# Mutating a minibinder against a hemerythrin metal-binding domain protein

The target was a hemerythrin metal-binding domain protein from Gammaproteobacteria.

Target sequence: MIAWSSAFEIGIPVIDKQHQRIIEYINRVEQLKCESSNREQTSEILAMLVDYTLSHFEFEEALMEEAGYRELEEHQLTHRAFVQQLESLHARFKSGEPIASKLAQMLMHWLLEHIKEDDSSYAPIVKENILGQEPDYHLNWVQQMSQRIFRH

Starting binder: DERDEEAELLFVAAALFFRQFERLADRVREARSRGGPSRRSIRRFERFFKIFQDIFDDFLELFRRLLQ

Folding the sequences together gives this model.
């Protein structure tokens, strides 16, 4: 199991939280394997892990797109390649193959490398671009909500 | 000033996440108009809703931290 550490943070709190949840799902899959061969519980957690990971990738890409991140397409290619592997292993698990730990370990290894190399590269650029832009219609709404909450 | 910047980034992130949820809901509605969504699409939406609740709670926690 891997415990969450601030060393994994890229500096966008919601993304850091999503990374933390993926790791928590991975650790839960490994714990269920160690405790028993409870396939039904493992199947449910694994499906949630896969779906959360896919949603996380879509969210990262949306954030990068909003910020006008120059290397978005390259990042998307990396996500798409891994999604193909993830969905292939998930389908094999659903067909009865005993590969839940293999899928969880592959995702953990890939995720930690991806955080360190790829996500850390985009995070400071995306933050600066979003915070430095003049408000448009979408950002104007965000600023209005901010002012109501913090009375600025 | 760092509080205002953190709040702005958090609100932009929340808005983007909510838009993703609406897109998923639209795909389910479109499938229903063509003969009903598949069982796989319904289960995926239900799992996404559970994940959305977790993320929403996390957004609330992050906002509470900013208010202190």
């Amino acid at each position: 199991m891997i415990a969450w550490s601030s060393a994994f943070e890229i500096g966008i709190p919601v993304i850091d939280k999503q990374h933390q949840r993926i790791i928590e799902y991975i650790n839960r899959v490994e714990q269920l394997k160690c405790e028993s061969s409870n396939r039904e519980q493992t199947s449910e957690i694994l499906a949630m892990l896969v779906d959360y990971t896919l949603s996380h990738f879509e969210f990262e890409e949306a954030l990068m797109e909003e910020a006008g991140y120059r290397e978005l397409e390259e990042h998307q290619l990396t996500h798409r390649a891994f999604v193909q592997q993830l969905e292939s292993l998930h389908a094999r698990f659903k067909s009865g193959e005993p590969i839940a730990s293999k899928l969880a370990q592959m995702l953990m290894h890939w995720l930690l490398e991806h955080i360190k190399e790829d996500d850390s590269s985009y995070a400071p650029i995306v933050k600066e671009n979003i915070l430095g832009q003049e408000p448009d219609y979408h950002l104007n709404w965000v600023q209005q909500m901010s002012q109501r909450i913090f009375r600025h | 000033d760092e509080r205002d910047e953190e709040a702005e980034l958090l609100f932009v992130a929340a808005a983007l996440f909510f838009r993703q949820f609406e897109r998923l809901a639209d795909r389910v509605r479109e499938a229903r108009s063509r003969g009903g969504p598949s069982r796989r699409s319904i289960r995926r939406f239900e799992r996404f809703f559970k994940i959305f609740q977790d993320i929403f709670d996390d957004f609330l926690e992050l906002f509470r931290r900013l208010l202190q």

All structures and effects on binding described here were computed, and none has been tested by experiment.

## Gln20Arg, Ile51Val, Asp54Lys and Phe59Ala

These binder mutations gave a predicted loss against the starting design, which remained the parent. Binder Asp54 had formed a salt bridge with target Arg21, so lysine probably turned attraction into repulsion. Also at stake were Gln20's hydrogen bond to the backbone of target Glu58, Ile51's packing against target Asp51 and Tyr52, and binder Phe59's contact with target Val14. The mutant could not be placed reliably, leaving the cause uncertain.

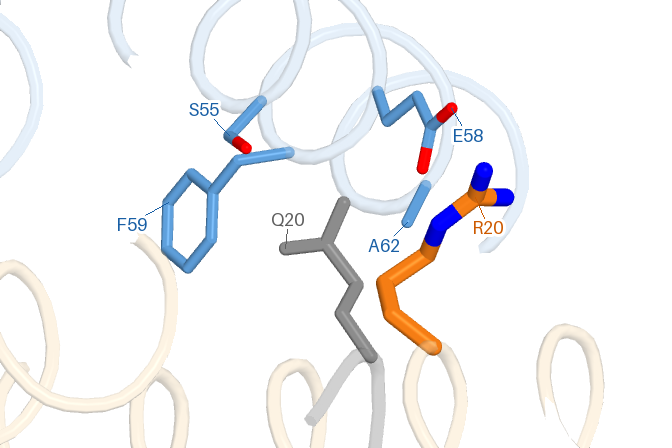
Gln20Arg beside target Ser55, Glu58 and Phe59, with the old side chain gray, the new one orange and target residues blue. Only one of the repeated predictions is pictured each time, with dashes for its possible hydrogen bonds; the text follows the consensus of the predictions, so the two can differ.

## Phe11Ile and Glu61Lys

The pair brought a predicted loss, with no dependable bound structure. In the parent, Phe11 lay against target Val142 and Glu61 grazed target Lys17. Isoleucine offers less nonpolar surface, and the new lysine could have faced a like charge, but neither effect was isolated.

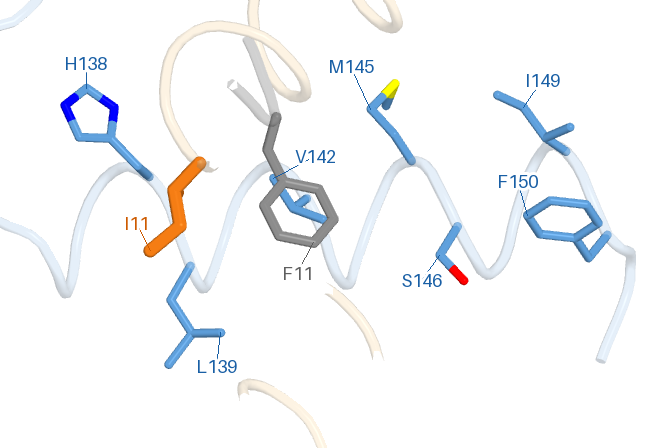
Phe11Ile with target His138, Val142 and Met145.

## Ala13Lys, Arg44Asp, Ile55Leu and Asp58Lys

A predicted loss followed. Binder Ala13 and Ile55 had rested on target Val14 and Tyr52, respectively, while Asp58 paired with target Arg21 and Arg44 lay near target Asp51. No clear binding mode emerged, but charge beside a valine and two reversals of complementary charges were plausible liabilities.

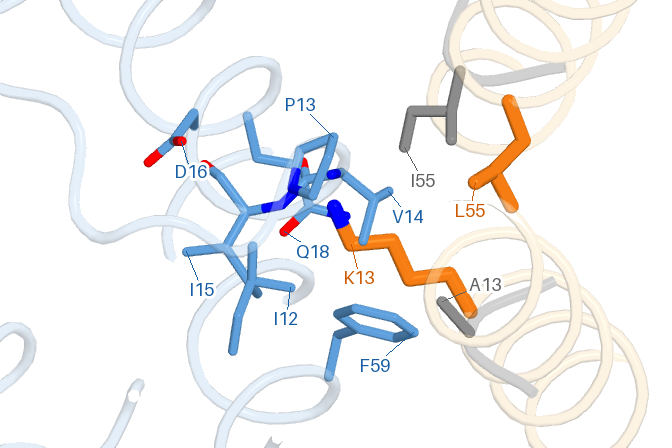
Ala13Lys and Ile55Leu overlaid on the parent's pose, with target Val14, Gln18 and Phe59.

## Ala7Arg, Phe11Leu, Ala13Gln and Arg47His

This mutant registered a predicted loss, and its position on the target was unresolved. Histidine, shorter and mostly neutral, was unlikely to preserve Arg47's salt bridge with target Asp51. The mutations at 11 and 13 may also have disturbed packing against target Val142 and Val14, whereas Ala7 had no consistent contact to lose.

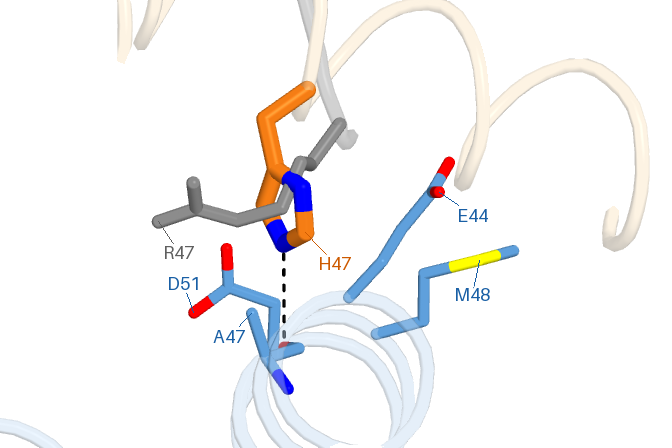
Arg47His near target Ala47, Met48 and Asp51.

## Asp58Ala and Phe59Leu

The result was a predicted loss. Alanine removed the carboxylate that had paired with target Arg21, and leucine replaced the ring that had met target Val14. Either could have mattered, and there was no trustworthy model of the complex to distinguish them.

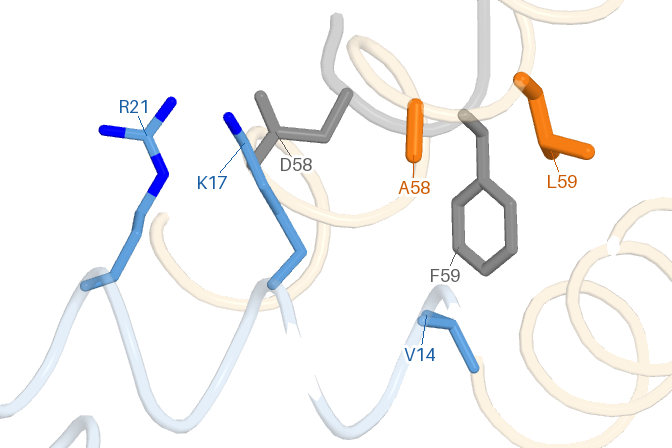
Asp58Ala and Phe59Leu overlaid on the parent's pose, with target Val14, Lys17 and Arg21.

## Glu5Asp and Leu16Glu

Together these produced a predicted loss and an uncertain placement. Binder Leu16 had nestled against target Phe59, Leu63 and Glu66, where glutamate would meet both nonpolar surface and a like charge. Shortening Glu5 may also have drawn it away from target Leu131.

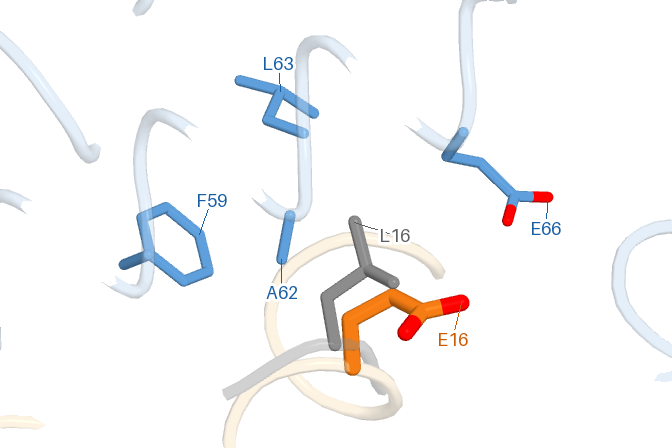
Leu16Glu overlaid on the parent's pose, with target Phe59, Leu63 and Glu66.

## Ala7Pro, Phe11Tyr, Glu61Leu and Leu62Tyr

This combination led to a predicted loss, without a credible docked structure. Proline may have distorted the binder's first helix. The tyrosines also brought hydroxyl groups to nonpolar sites, since Phe11 had contacted target Val142 and Leu62 had covered target Pro13 and Val14.

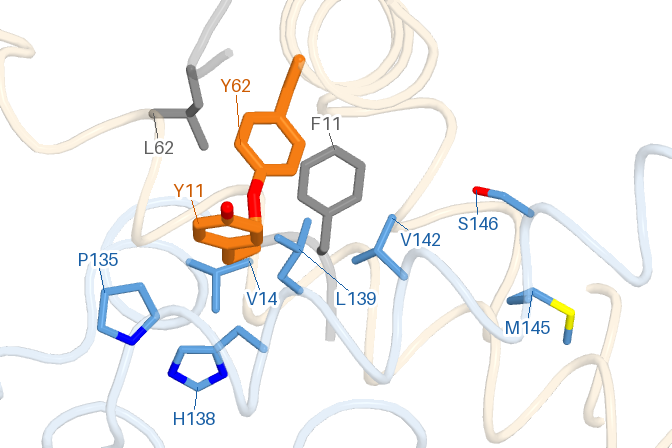
Phe11Tyr and Leu62Tyr with target Val14, His138 and Val142.

## Glu5Asp, Leu16Arg, Asp58Glu and Leu62Ala

The mutant showed a predicted loss, and its contacts could not be assigned. Both charges had now accompanied losses at position 16, suggesting that target Phe59 and Leu63 preferred a nonpolar partner. Trimming Leu62 away from target Pro13 and Val14 was another possible cost.

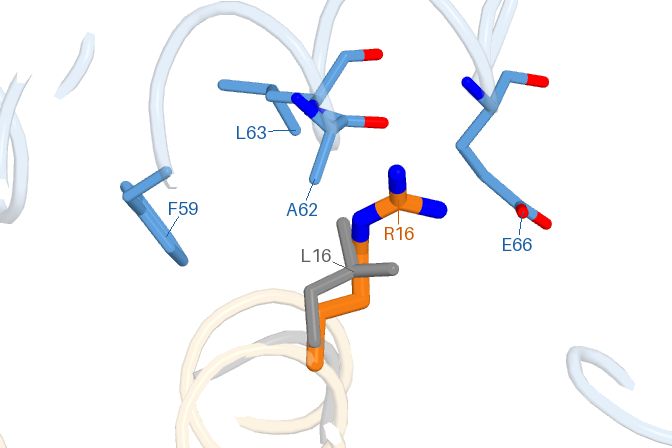
Leu16Arg overlaid on the parent's pose, with target Phe59, Leu63 and Glu66.

## Leu16Ile, Phe21Trp, Gln53Arg and Ile55Met

These mutations delivered a large predicted gain, and all four were carried into the new parent. Where Ile55 had met target Tyr52, the longer, flexible Met55 also reached target Gln18, Ser55 and Phe59. Ile16 kept target Phe59 and Leu63 while exchanging Glu66 for Ala62. Positions 21 and 53 made no persistent target contact before or after.

Better packing at 16 and 55 was therefore the likeliest explanation, though neither was tested alone and the whole binder shifted. Binder Phe11 picked up target His138 and Val12 picked up target Glu66, while Gln20 lost its hydrogen bond and binder Phe59 left target Val14.

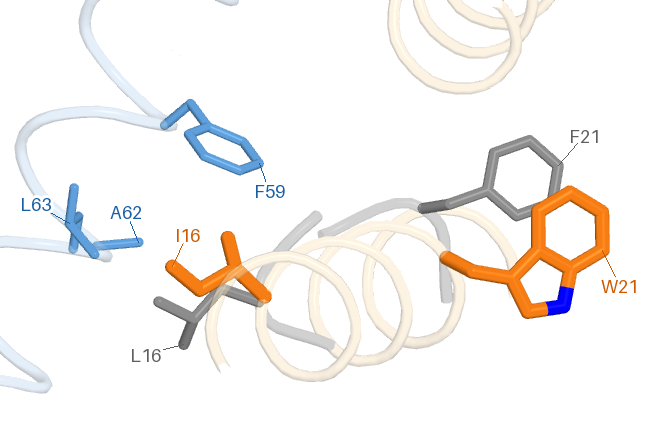
Leu16Ile and Phe21Trp with target Phe59, Ala62 and Leu63, the old binder overlaid on the new pose.

## Ala13Asn, Glu61Pro, Phe63Met and Leu67Tyr

Against the new parent, this was a large predicted loss with no reliable pose. Asparagine put a bigger, polar group where Ala13 had fitted against target Val14 and Phe59. Proline removed Glu61's salt bridge with target Lys17 and may have disrupted the second helix. Positions 63 and 67 had made little or no target contact.

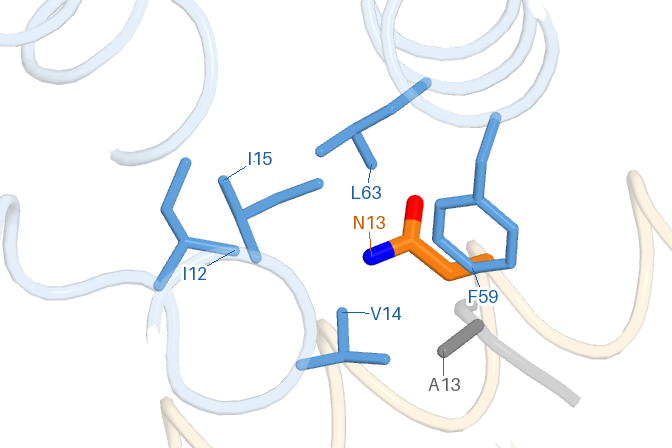
Ala13Asn overlaid on the parent's pose, with target Val14 and Phe59.

## Glu8Asp and Leu9Pro

A large predicted loss resulted, and the binding mode was undefined. Glu8 had leaned on target Leu131 and Pro135, and Leu9 on target Lys127 and Ile130. Aspartate has less reach and proline lacks the backbone hydrogen a helix needs, so both packing and folding may have suffered.

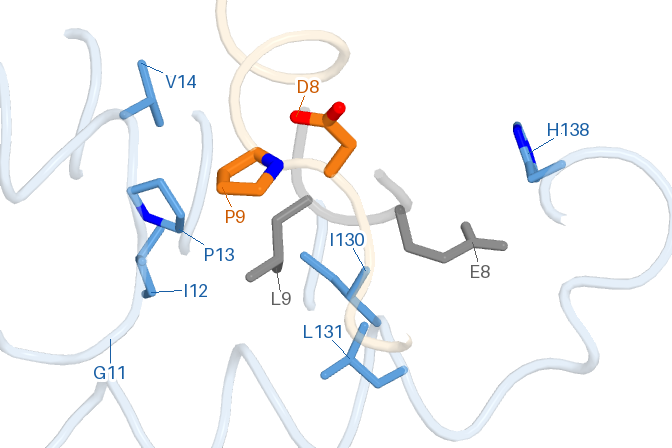
Leu9Pro and Glu8Asp overlaid on the parent's pose, with target Ile130 and Leu131.

## Glu5Leu and Glu8Gln

The pair yielded a predicted gain and became the parent. Leu5 retained Glu5's contact with target Leu131 and added Lys127, whose long hydrocarbon stem can suit a nonpolar neighbor. Gln8 only brushed the target residues that Glu8 had packed against. Farther away, binder Arg44 formed a salt bridge with target Asp51, although Met55 lost target Phe59. The leucine's packing plausibly helped, but its share could not be separated from glutamine's.

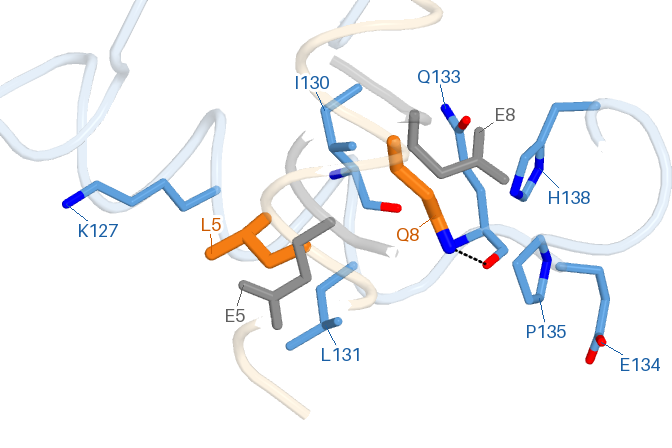
Glu8Gln and Glu5Leu with target Lys127, Leu131 and Pro135.

## Leu5Asn, Gln8Arg, Leu9Glu and Lys50Leu

This mutant suffered a large predicted loss and could not be positioned with confidence. Leu5 had covered target Lys127 and Leu131, and Leu9 target Ile12 and Ile130, so polar replacements probably undermined a hydrophobic patch. Lys50's contact with target Met48 may have changed too.

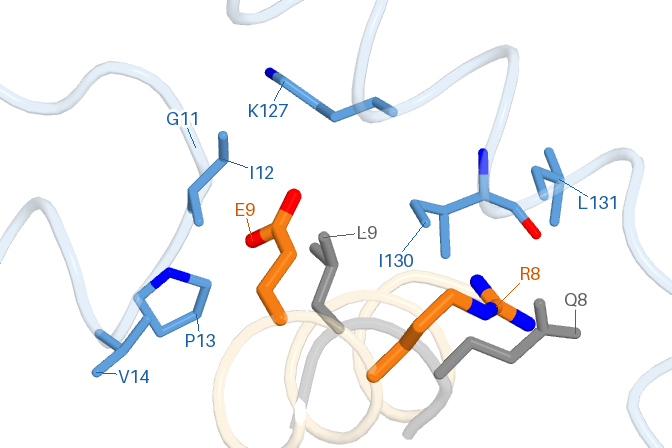
Leu9Glu and Gln8Arg overlaid on the parent's pose, with target Ile12, Ile130 and Leu131.

## Phe11Ile and Arg47Lys

The outcome was a predicted loss. Ile11 preserved the contact with target His138, but Lys47 merely skimmed target Asp51, giving up arginine's salt bridge there and its packing against target Ala47 and Met48. Binder Arg44's bridge disappeared as well. New contacts along the first helix evidently did not compensate, suggesting that arginine's reach and broad charged group mattered at 47.

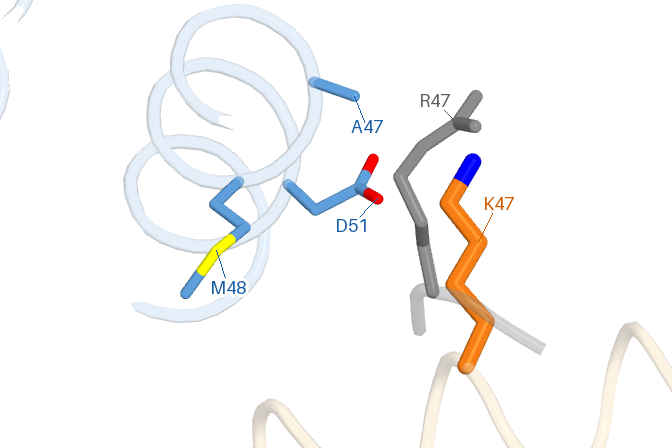
Arg47Lys beside target Ala47, Met48 and Asp51.

## Leu5Phe and Leu62Phe

The two phenylalanines caused a large predicted loss. Phe5 added target Ile130, but binder Leu9 lost that same partner, and Phe62 held target Pro13 without Val14. The binder shifted, gaining polar contacts elsewhere but breaking Arg44's bridge to target Asp51. One or both rings may have been too bulky for the parent's fit.

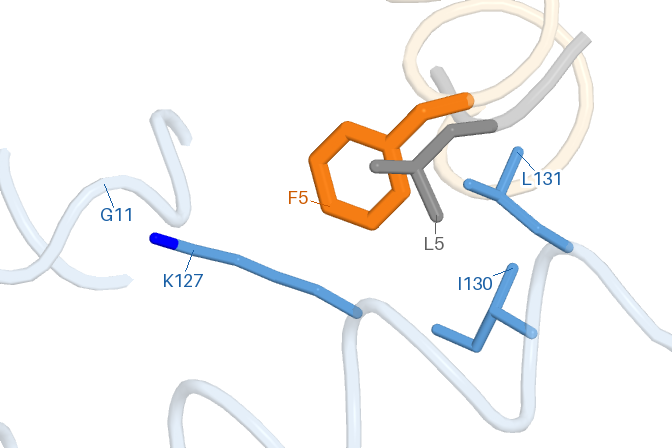
Leu5Phe with target Lys127, Ile130 and Leu131.

## Arg44Ser and Leu60Gln

These mutations incurred a large predicted loss. Neither new residue held a target contact, whereas Arg44 had paired with target Asp51 and Leu60 had lightly touched target Phe150. Binder Leu9 and Phe17 also lost packing. The missing Arg44 bridge echoed the previous two mutants, though glutamine could also have unsettled the binder's own fold.

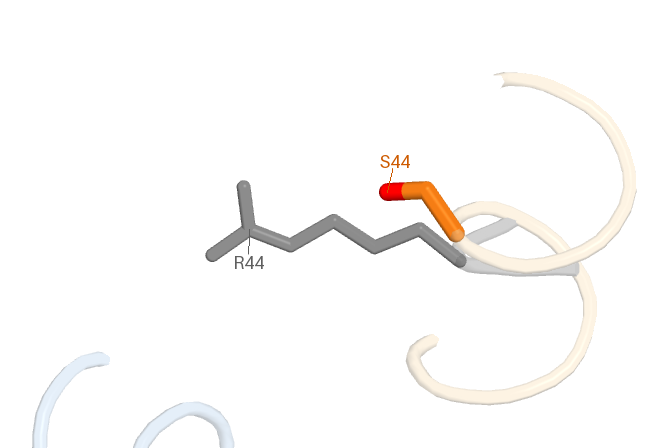
Arg44Ser, with the old binder overlaid on the new pose and no target residue near enough to draw.

## Ala15Gly, Arg19Leu, Arg27Ala and Met55Ile

A large predicted loss came with this set, which had no convincing bound arrangement. It removed the salt bridges from Arg19 to target Glu66 and from Arg27 to target Glu58, and reverted the methionine that had spanned target Gln18, Tyr52, Ser55 and His56. Glycine may additionally have loosened the helix near target Trp141.

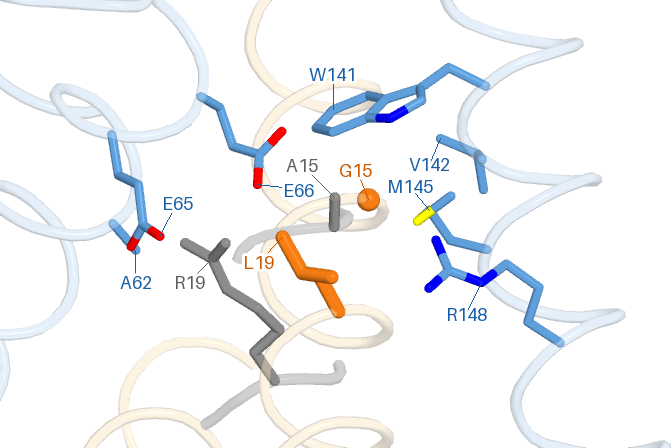
Arg19Leu and Ala15Gly with target Glu65, Glu66 and Trp141.

## Ala14Leu and Phe17Leu

This mutant made a predicted gain and took over as parent. Ala14 had lacked a lasting contact, while Leu14 reached target Val142. Leu17 kept target Phe59 but released Val14. Binder Val12 and Ala15 gained target His138 and Trp141, respectively, and Gln20 hydrogen-bonded to the backbone of target Ser55. Redistributing nonpolar bulk may have seated the first helix better, although neither mutation was isolated.

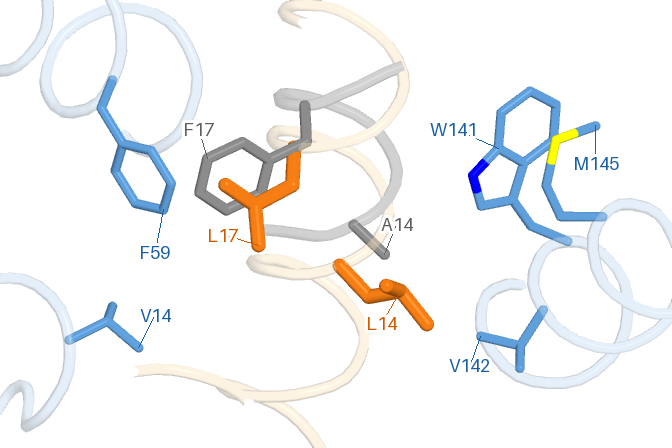
Phe17Leu and Ala14Leu with target Val14, Phe59 and Val142.

## Gln8Arg and Phe18Val

Predicted binding was essentially unchanged, and the parent was kept. Unlike the loosely engaged Gln8, Arg8 hydrogen-bonded to the backbone of target Ile130, Leu131 and Gln133. Val18 preserved Phe18's contacts with target Met145 and Ile149. The contacts did not explain why the added bonds brought no net benefit.

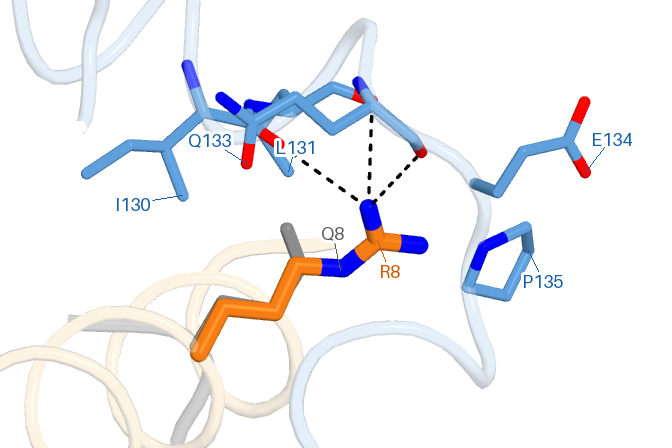
Gln8Arg with target Ile130, Leu131 and Gln133.

## The resulting design and what the predictions favored

The best design was the Ala14Leu and Phe17Leu mutant, which also carried Glu5Leu, Glu8Gln, Leu16Ile, Phe21Trp, Gln53Arg and Ile55Met. It represented a large predicted gain over the start, with a confidently modeled interface.

Final binder: DERDLEAQLLFVALAILFRQWERLADRVREARSRGGPSRRSIRRFERFFKIFRDMFDDFLELFRRLLQ

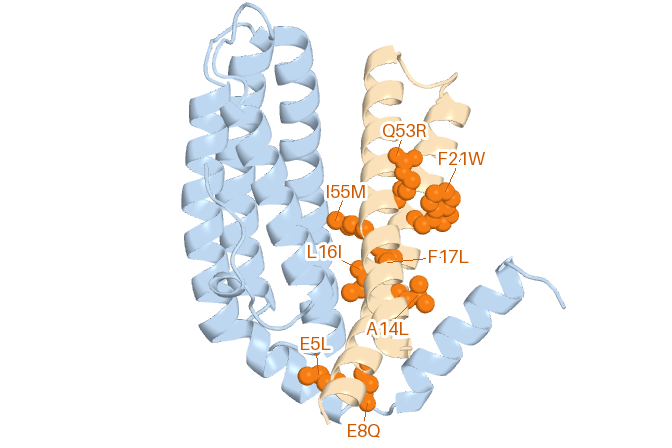
The final complex, with the target pale blue, the binder pale orange and side chains that differ from the start as orange spheres.

On the binder's first helix, the predictions favored medium-sized aliphatic side chains: Leu5 and Leu9 against target Lys127, Ile130 and Leu131, Leu14 against target Val142, and Ile16 and Leu17 around target Phe59, with a small Ala13 beside target Val14. On the second, they favored flexible Met55 at target Gln18, Tyr52 and Ser55, and Leu62 over target Pro13 and Val14.

Around that packing, they favored complementary charges: Arg19 for target Glu65 and Glu66, Arg44 and Arg47 for target Asp51, and Asp54 and Asp58 for target Arg21.

The predictions argued against removing or reversing those charges, substituting lysine at 47, putting polar or charged residues at 9, 13 or 16, adding aromatic bulk at 5 and 62, and introducing proline into either helix. Because every mutant combined mutations, each of these single-position preferences remained an inference.